# Design review: a nanobody against an EthD domain-containing protein

The target is an EthD domain-containing protein from Actinomycetes, or possibly one domain of it: MHDLYVLYNQPQDRESFDRHYTSKHIPLVRQLPLLQDFTWGKVAADAPDAHYLVARLTYASKADADNSLASVAGRASVQDLENFAQAGATVLNVPRERQE

The starting binder is a nanobody (VHH) of 121 residues: EVQLVESGGGLVQPGGSLRLSCAASGFSFFTPASIGWVRRAPGKGEELVAYIRPLFSLTDYADSVKGRFTISADISKNTAYLQMNSLRVEDTAVYYCAKLRRGDPGSATHWGQGTLVTVSS

Numbering runs sequentially along each chain and follows no antibody scheme. The site on the target combines helix residues (L69, A70, R75, V78, Q79, L81, E82, N83), strand residues (L4, V6, A89, V91) and a loop from A85 to G88. The starting binder meets it mainly through CDR1 and CDR2, with CDR3 reaching target Q79. All structures and binding effects here are computed predictions, not experimental findings. Each mutant is built on the working design, the best so far, and compared with it.

Mutant 1. L58I edits a CDR2 leucine that rests against target L69, A70, R75 and V78. Against the working design, the edit is predicted to leave a far poorer binder. No reliable pose emerges, so there are no new contacts to read. Isoleucine is as large as leucine but branches nearer the backbone, which suggests that this helical patch is sensitive to shape. L58 stays.

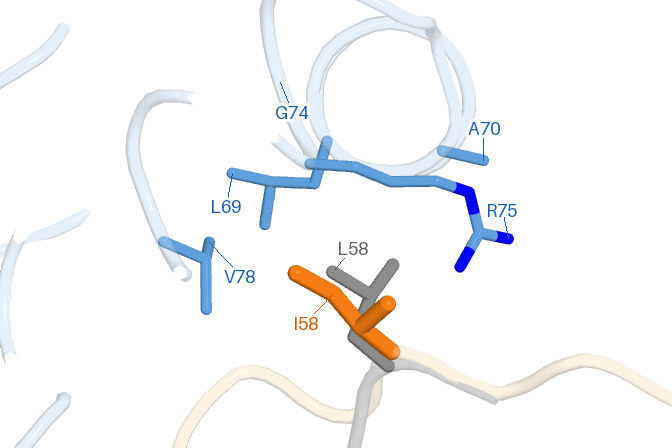
L58I laid onto the earlier design's pose, with the old side chain gray, the new one orange, and target L69, A70, G74, R75 and V78 blue. Dashes in these pictures mark polar contacts in a single prediction; the text goes by what most predictions agree on, which may be fewer bonds.

Mutant 2. F56Y adds a hydroxyl to the CDR2 ring that sits among target V6, L69, V78, L81 and V91. Predicted affinity declines steeply from the working design, and the mutant cannot be placed on the target with confidence. The side chains lining this pocket are apolar, so the hydroxyl probably gives up its water without finding a hydrogen-bond partner. The edit is dropped.

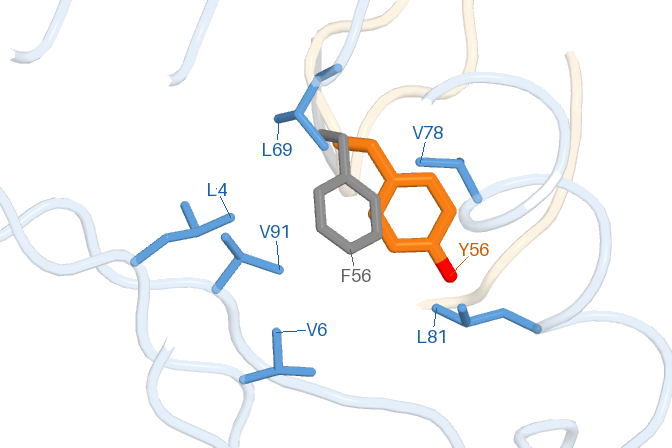
F56Y laid onto the earlier design's pose, among target L4, V6, L69, V78, L81 and V91.

Mutant 3. L58Q puts an amide in place of the leucine lying on target L69, A70, R75 and V78. Applied to the working design, it strongly disfavors binding in the prediction. The pose is uncertain. Glutamine lacks both the forked tip and the apolar character of leucine, and likely covers this patch poorly. The starting sequence remains the working design.

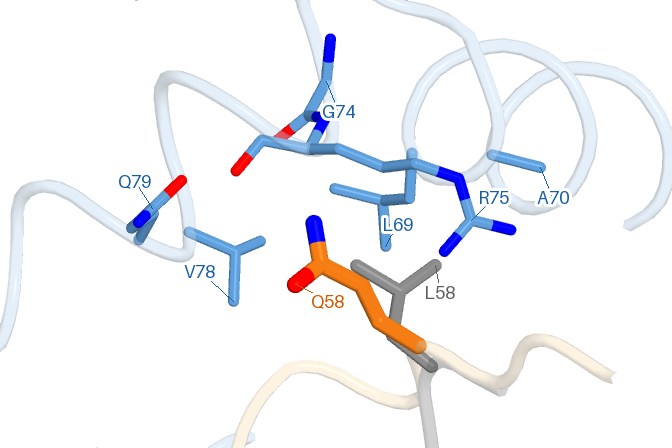
L58Q laid onto the earlier design's pose, beside target L69, A70, R75, V78 and Q79.

Mutant 4. R53K edits a CDR2 arginine that lies against target V78 and Q79 and forms a salt bridge with E82. The mutant is predicted to be a better binder than the working design. K53 keeps those contacts and adds a hydrogen bond to target Q79. Its compact amine may fit beside the helix more easily than the broad guanidinium group does. R53K is carried forward.

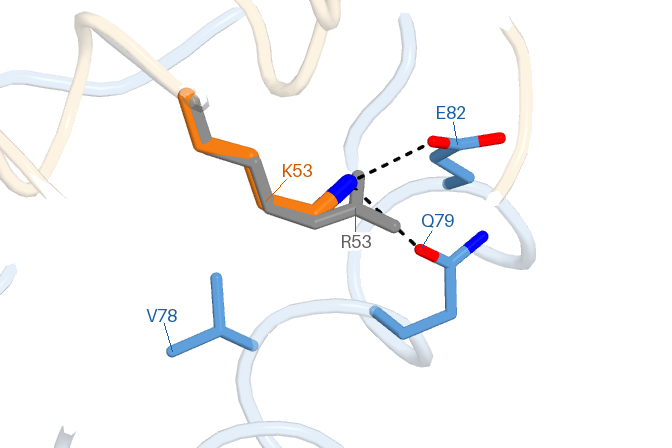
R53K with target V78, Q79 and E82.

Mutant 5. R102G removes a CDR3 side chain that leans on target Q79. Computed affinity shows no real departure from the working design. G102 only grazes Q79, so the arginine's contact appears to be worth little, as is common for a flexible side chain at the edge of an interface. The working design keeps R102.

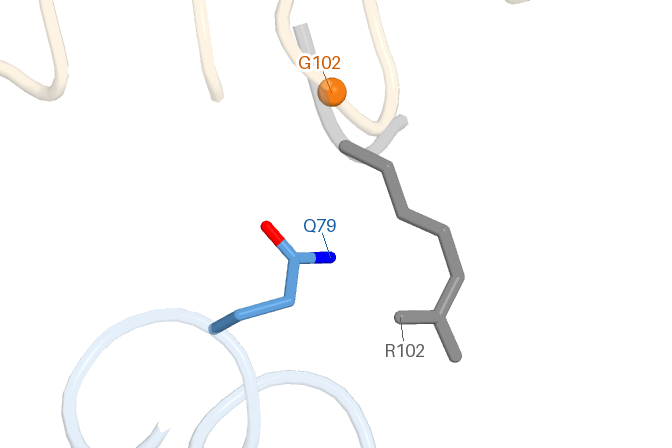
R102G next to target Q79.

Mutant 6. F30R replaces an aromatic ring with a charged side chain in CDR1, where the binder's backbone hydrogen-bonds to the backbone of target A89. Applied to the working design, the edit is predicted to favor binding. R30 makes the same main-chain bond, and the contacts do not explain the gain. Arginine may simply suit a position where the ring had no steady packing partner on the target. F30R joins R53K in the working design.

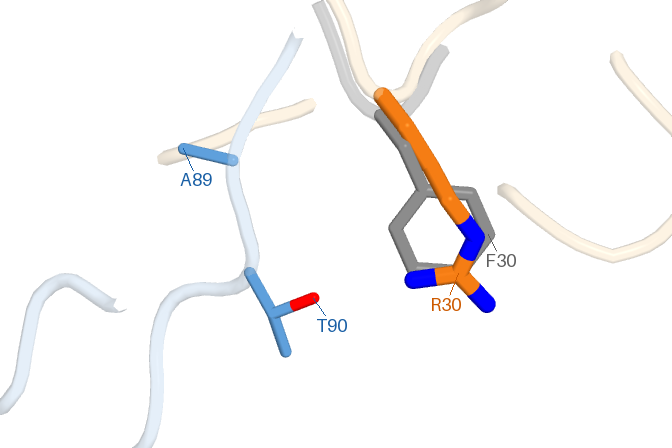
F30R with target A89 and T90.

Mutant 7. P32R and G103E come together. In CDR1, P32 nestles against target L81, E82 and A85, while G103 in CDR3 has no consistent contact. The pair is predicted to leave a much poorer binder than the working design. No dependable pose is found. Arginine may be too long for the proline's niche, or glutamate may disturb CDR3, and the effects cannot be separated. Neither edit is kept.

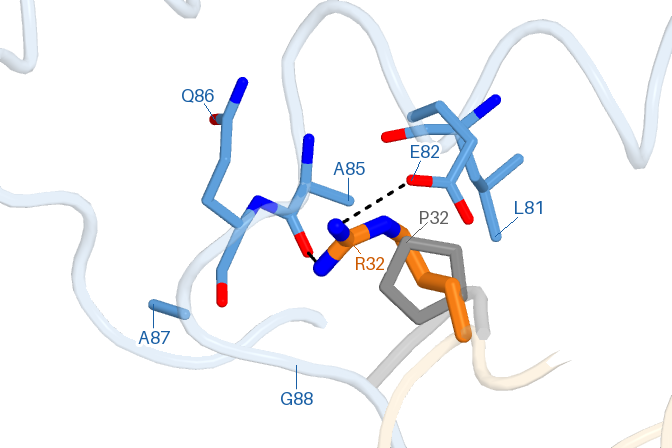
P32R with target L81, E82 and the loop from A85 to G88.

Mutant 8. F56W enlarges the ring now contacting target V6, V78, L81 and V91, and R101Q edits a CDR3 residue with a backbone hydrogen bond to target Q79. Modelled affinity declines from the working design. W56 keeps the ring's contacts and also reaches target L69, and Q101 retains the hydrogen bond, so no lost contact accounts for the result. The indole may crowd the pocket, or the charge of R101 may matter. Both edits are dropped.

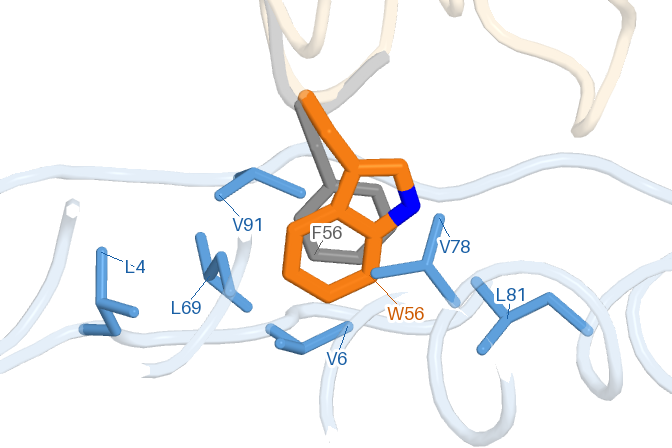
F56W among target L4, V6, L69, V78, L81 and V91.

Mutant 9. R30Y and P32T both edit CDR1, at the main-chain bond to target A89 and at the contact with target L81, E82 and A85. Applied to the working design, they are predicted to disfavor binding heavily. Y30 preserves the bond, but T32 touches only L81. The reduced packing points toward the loss of proline, although the return to an aromatic residue at position 30 may also contribute. R30 and P32 stay.

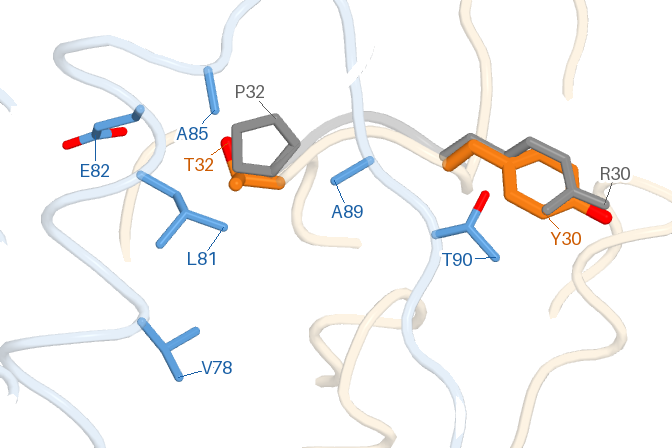
P32T and R30Y with target V78, L81, E82, A85, A89 and T90.

Mutant 10. T31R lengthens a CDR1 residue that only brushes target Q86 and G88. Against the working design, the edit is predicted to leave binding about unchanged. R31 settles against G88, and binder F56 picks up a contact with target L4. These additions seem to bring little net benefit, perhaps because ordering a long side chain has its own cost. The edit is not adopted.

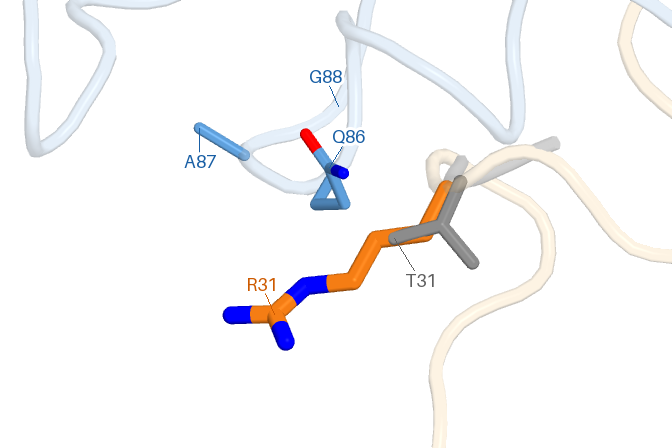
T31R beside target Q86, A87 and G88.

Mutant 11. P32L, on its own, replaces the proline that sits against target L81, E82 and A85. Expected affinity falls far below that of the working design, and no trustworthy pose remains. An apolar side chain is evidently not enough here. Proline is compact and restricts the backbone, so it probably both fits the niche and holds CDR1 in shape. P32 is retained.

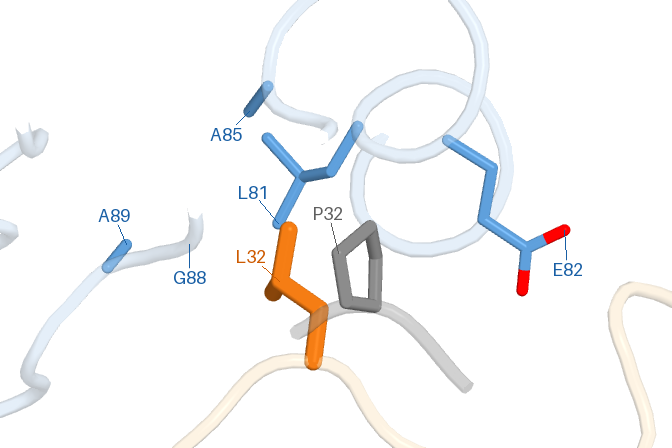
P32L with target L81, E82, A85, G88 and A89.

Mutant 12. P32I edits the same proline contact with target L81, E82 and A85, while R102F replaces an arginine now only skimming target Q79. Together they strongly disfavor predicted binding. I32 loses A85, F102 lies against target V78 and Q79, and binder F56 trades target V6 for L69. Binder K53 and R101 both lose their hydrogen bonds to Q79. This looks like a shift across the interface, consistent with a need for proline, though R102F may share the cost. The working design stands.

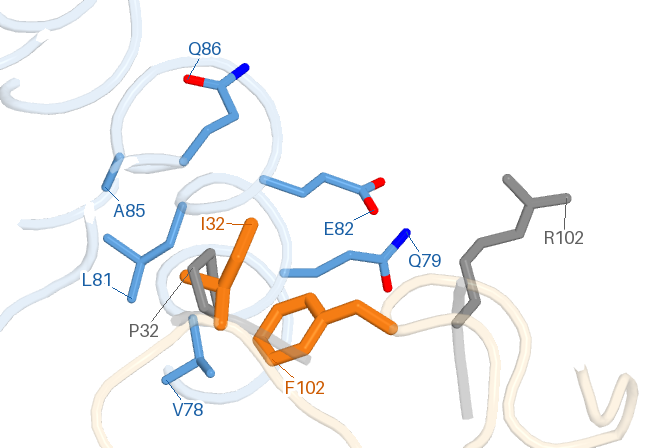
P32I and R102F with target V78, Q79, L81, E82, A85 and Q86.

Mutant 13. T31E places a negative charge where threonine lightly touches target Q86 and G88. The mutant is predicted to bind about as well as the working design. E31 remains in marginal contact, binder R30 gains a hydrogen bond to target T90, and binder R101 loses its backbone bond to target Q79. With either charge tolerated, position 31 probably faces mostly solvent. T31 stays.

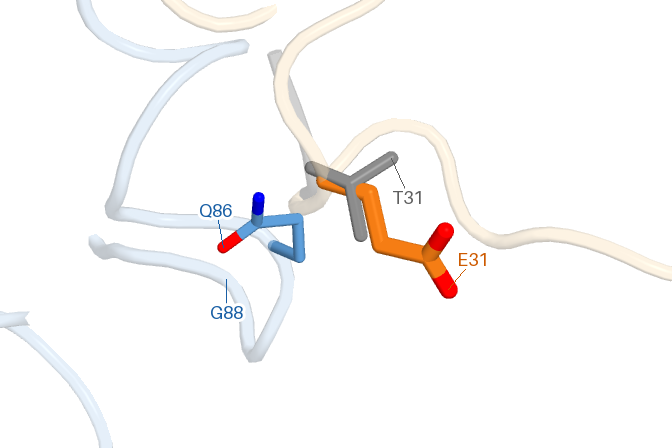
T31E beside target Q86 and G88.

Mutant 14. L55V shortens a CDR2 leucine that covers target strand residues A89 and V91. Predicted affinity drops sharply from the working design. V55 keeps V91 and makes a backbone hydrogen bond to target N93, and binder F56 gains target L69. However, V55 no longer reaches A89, binder R30 loses its main-chain bond to that residue, and binder P32 comes away from target E82 and A85. The shorter side chain seems to reseat the binder at the expense of CDR1. The edit is dropped.

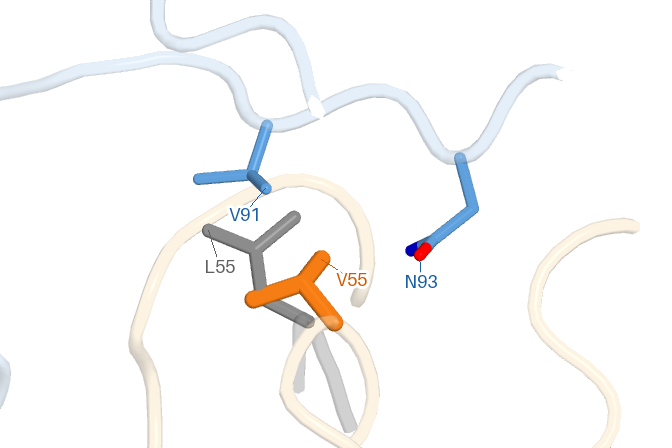
L55V with target V91 and N93, the old binder laid onto the new pose.

Mutant 15. K53H is paired with R102G. In the working design, K53 touches target V78 and hydrogen-bonds to Q79, which R102 only just reaches. The pair is predicted to favor binding. H53 keeps V78 without the hydrogen bond, and G102 grazes target Q79 and E82. Binder F56 gains target L4, while L55 loses target V91 and R101 loses its backbone bond to Q79. R102G alone is neutral in mutant 5, so a better fit of the compact histidine is the likelier cause, though that comparison predates F30R and the contacts give no clear explanation. Both edits are carried forward.

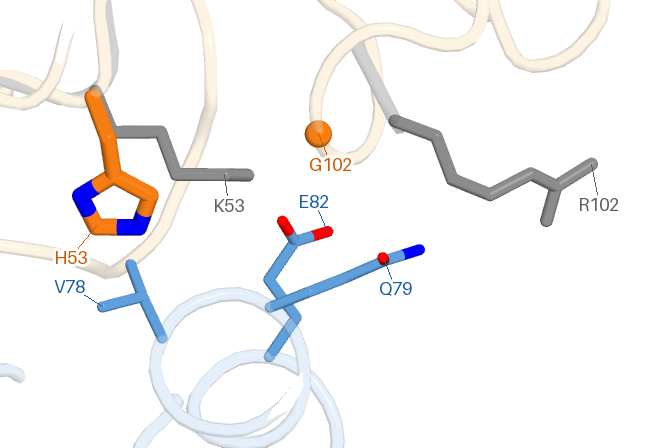
K53H and R102G with target V78, Q79 and E82.

Mutant 16. P32A trims the proline against target L81, E82 and A85, and L58D puts an acid in place of the leucine on target L69, A70, R75 and V78. Against the working design, the pair is predicted to leave a far weaker binder. Its placement is unresolved. Alanine may loosen CDR1, and aspartate probably suits the largely apolar patch poorly despite the nearby R75, but neither effect is isolated. Neither edit is kept.

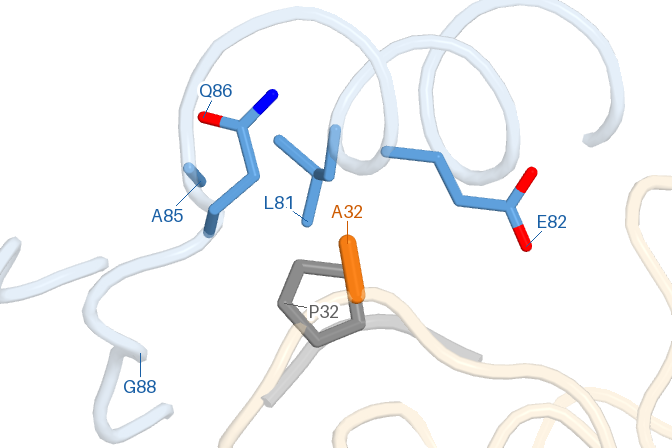
P32A with target L81, E82, A85, Q86 and G88.

Mutant 17. P32Y and F56W add bulk at the contact with target L81, E82 and A85 and in the pocket of target L4, V6, L69, V78, L81 and V91. Computed affinity shows a large decline from the working design. With no credible pose to inspect, crowding at either position or a change in CDR1 shape can only be inferred. Both edits are dropped.

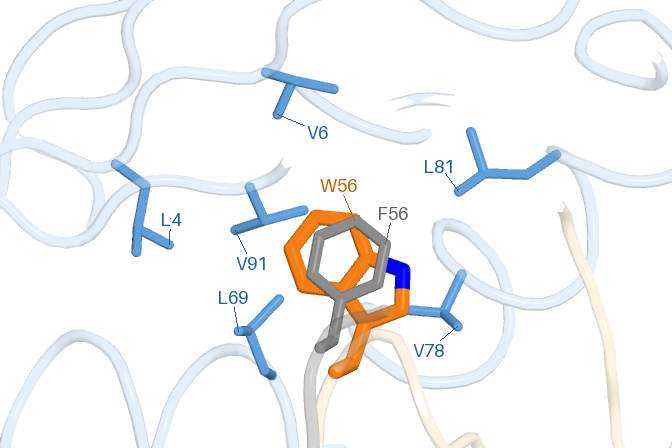
F56W surrounded by target L4, V6, L69, V78, L81 and V91.

The best design overall is mutant 15, which differs from the start by F30R, R53H and R102G. It is predicted to bind far better than the start, and its interface is modelled with confidence.

Final sequence: EVQLVESGGGLVQPGGSLRLSCAASGFSFRTPASIGWVRRAPGKGEELVAYIHPLFSLTDYADSVKGRFTISADISKNTAYLQMNSLRVEDTAVYYCAKLRGGDPGSATHWGQGTLVTVSS

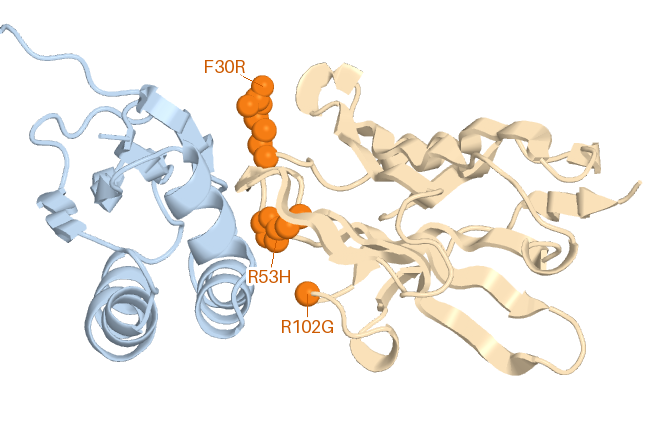
The final complex, with the target pale blue, the binder pale orange, and the side chains that differ from the start as orange spheres.

For this target, the predictions favor closely fitted apolar side chains in CDR2. Binder F56 fills the pocket between the target's helix and strand residues, L58 covers the patch around target L69 and V78, and L55 rests on target A89. In CDR1 they favor proline at position 32, against target L81, E82 and A85, and a main-chain bond to A89 from position 30, where arginine does better than phenylalanine. At binder position 53, lysine is preferred to arginine, and histidine together with G102 does better still without a salt bridge.

Around this core in the final model, binder Y51, T59 and D60 engage target R75, and binder R101 meets target E82 and N83, although no mutant isolates their value. Binder position 31 accepts either charge and position 102 can do without a side chain. The predictions argue against replacing P32, putting a beta-branched residue at 55 or 58, making 56 or 58 more polar and, less certainly, enlarging F56 to tryptophan.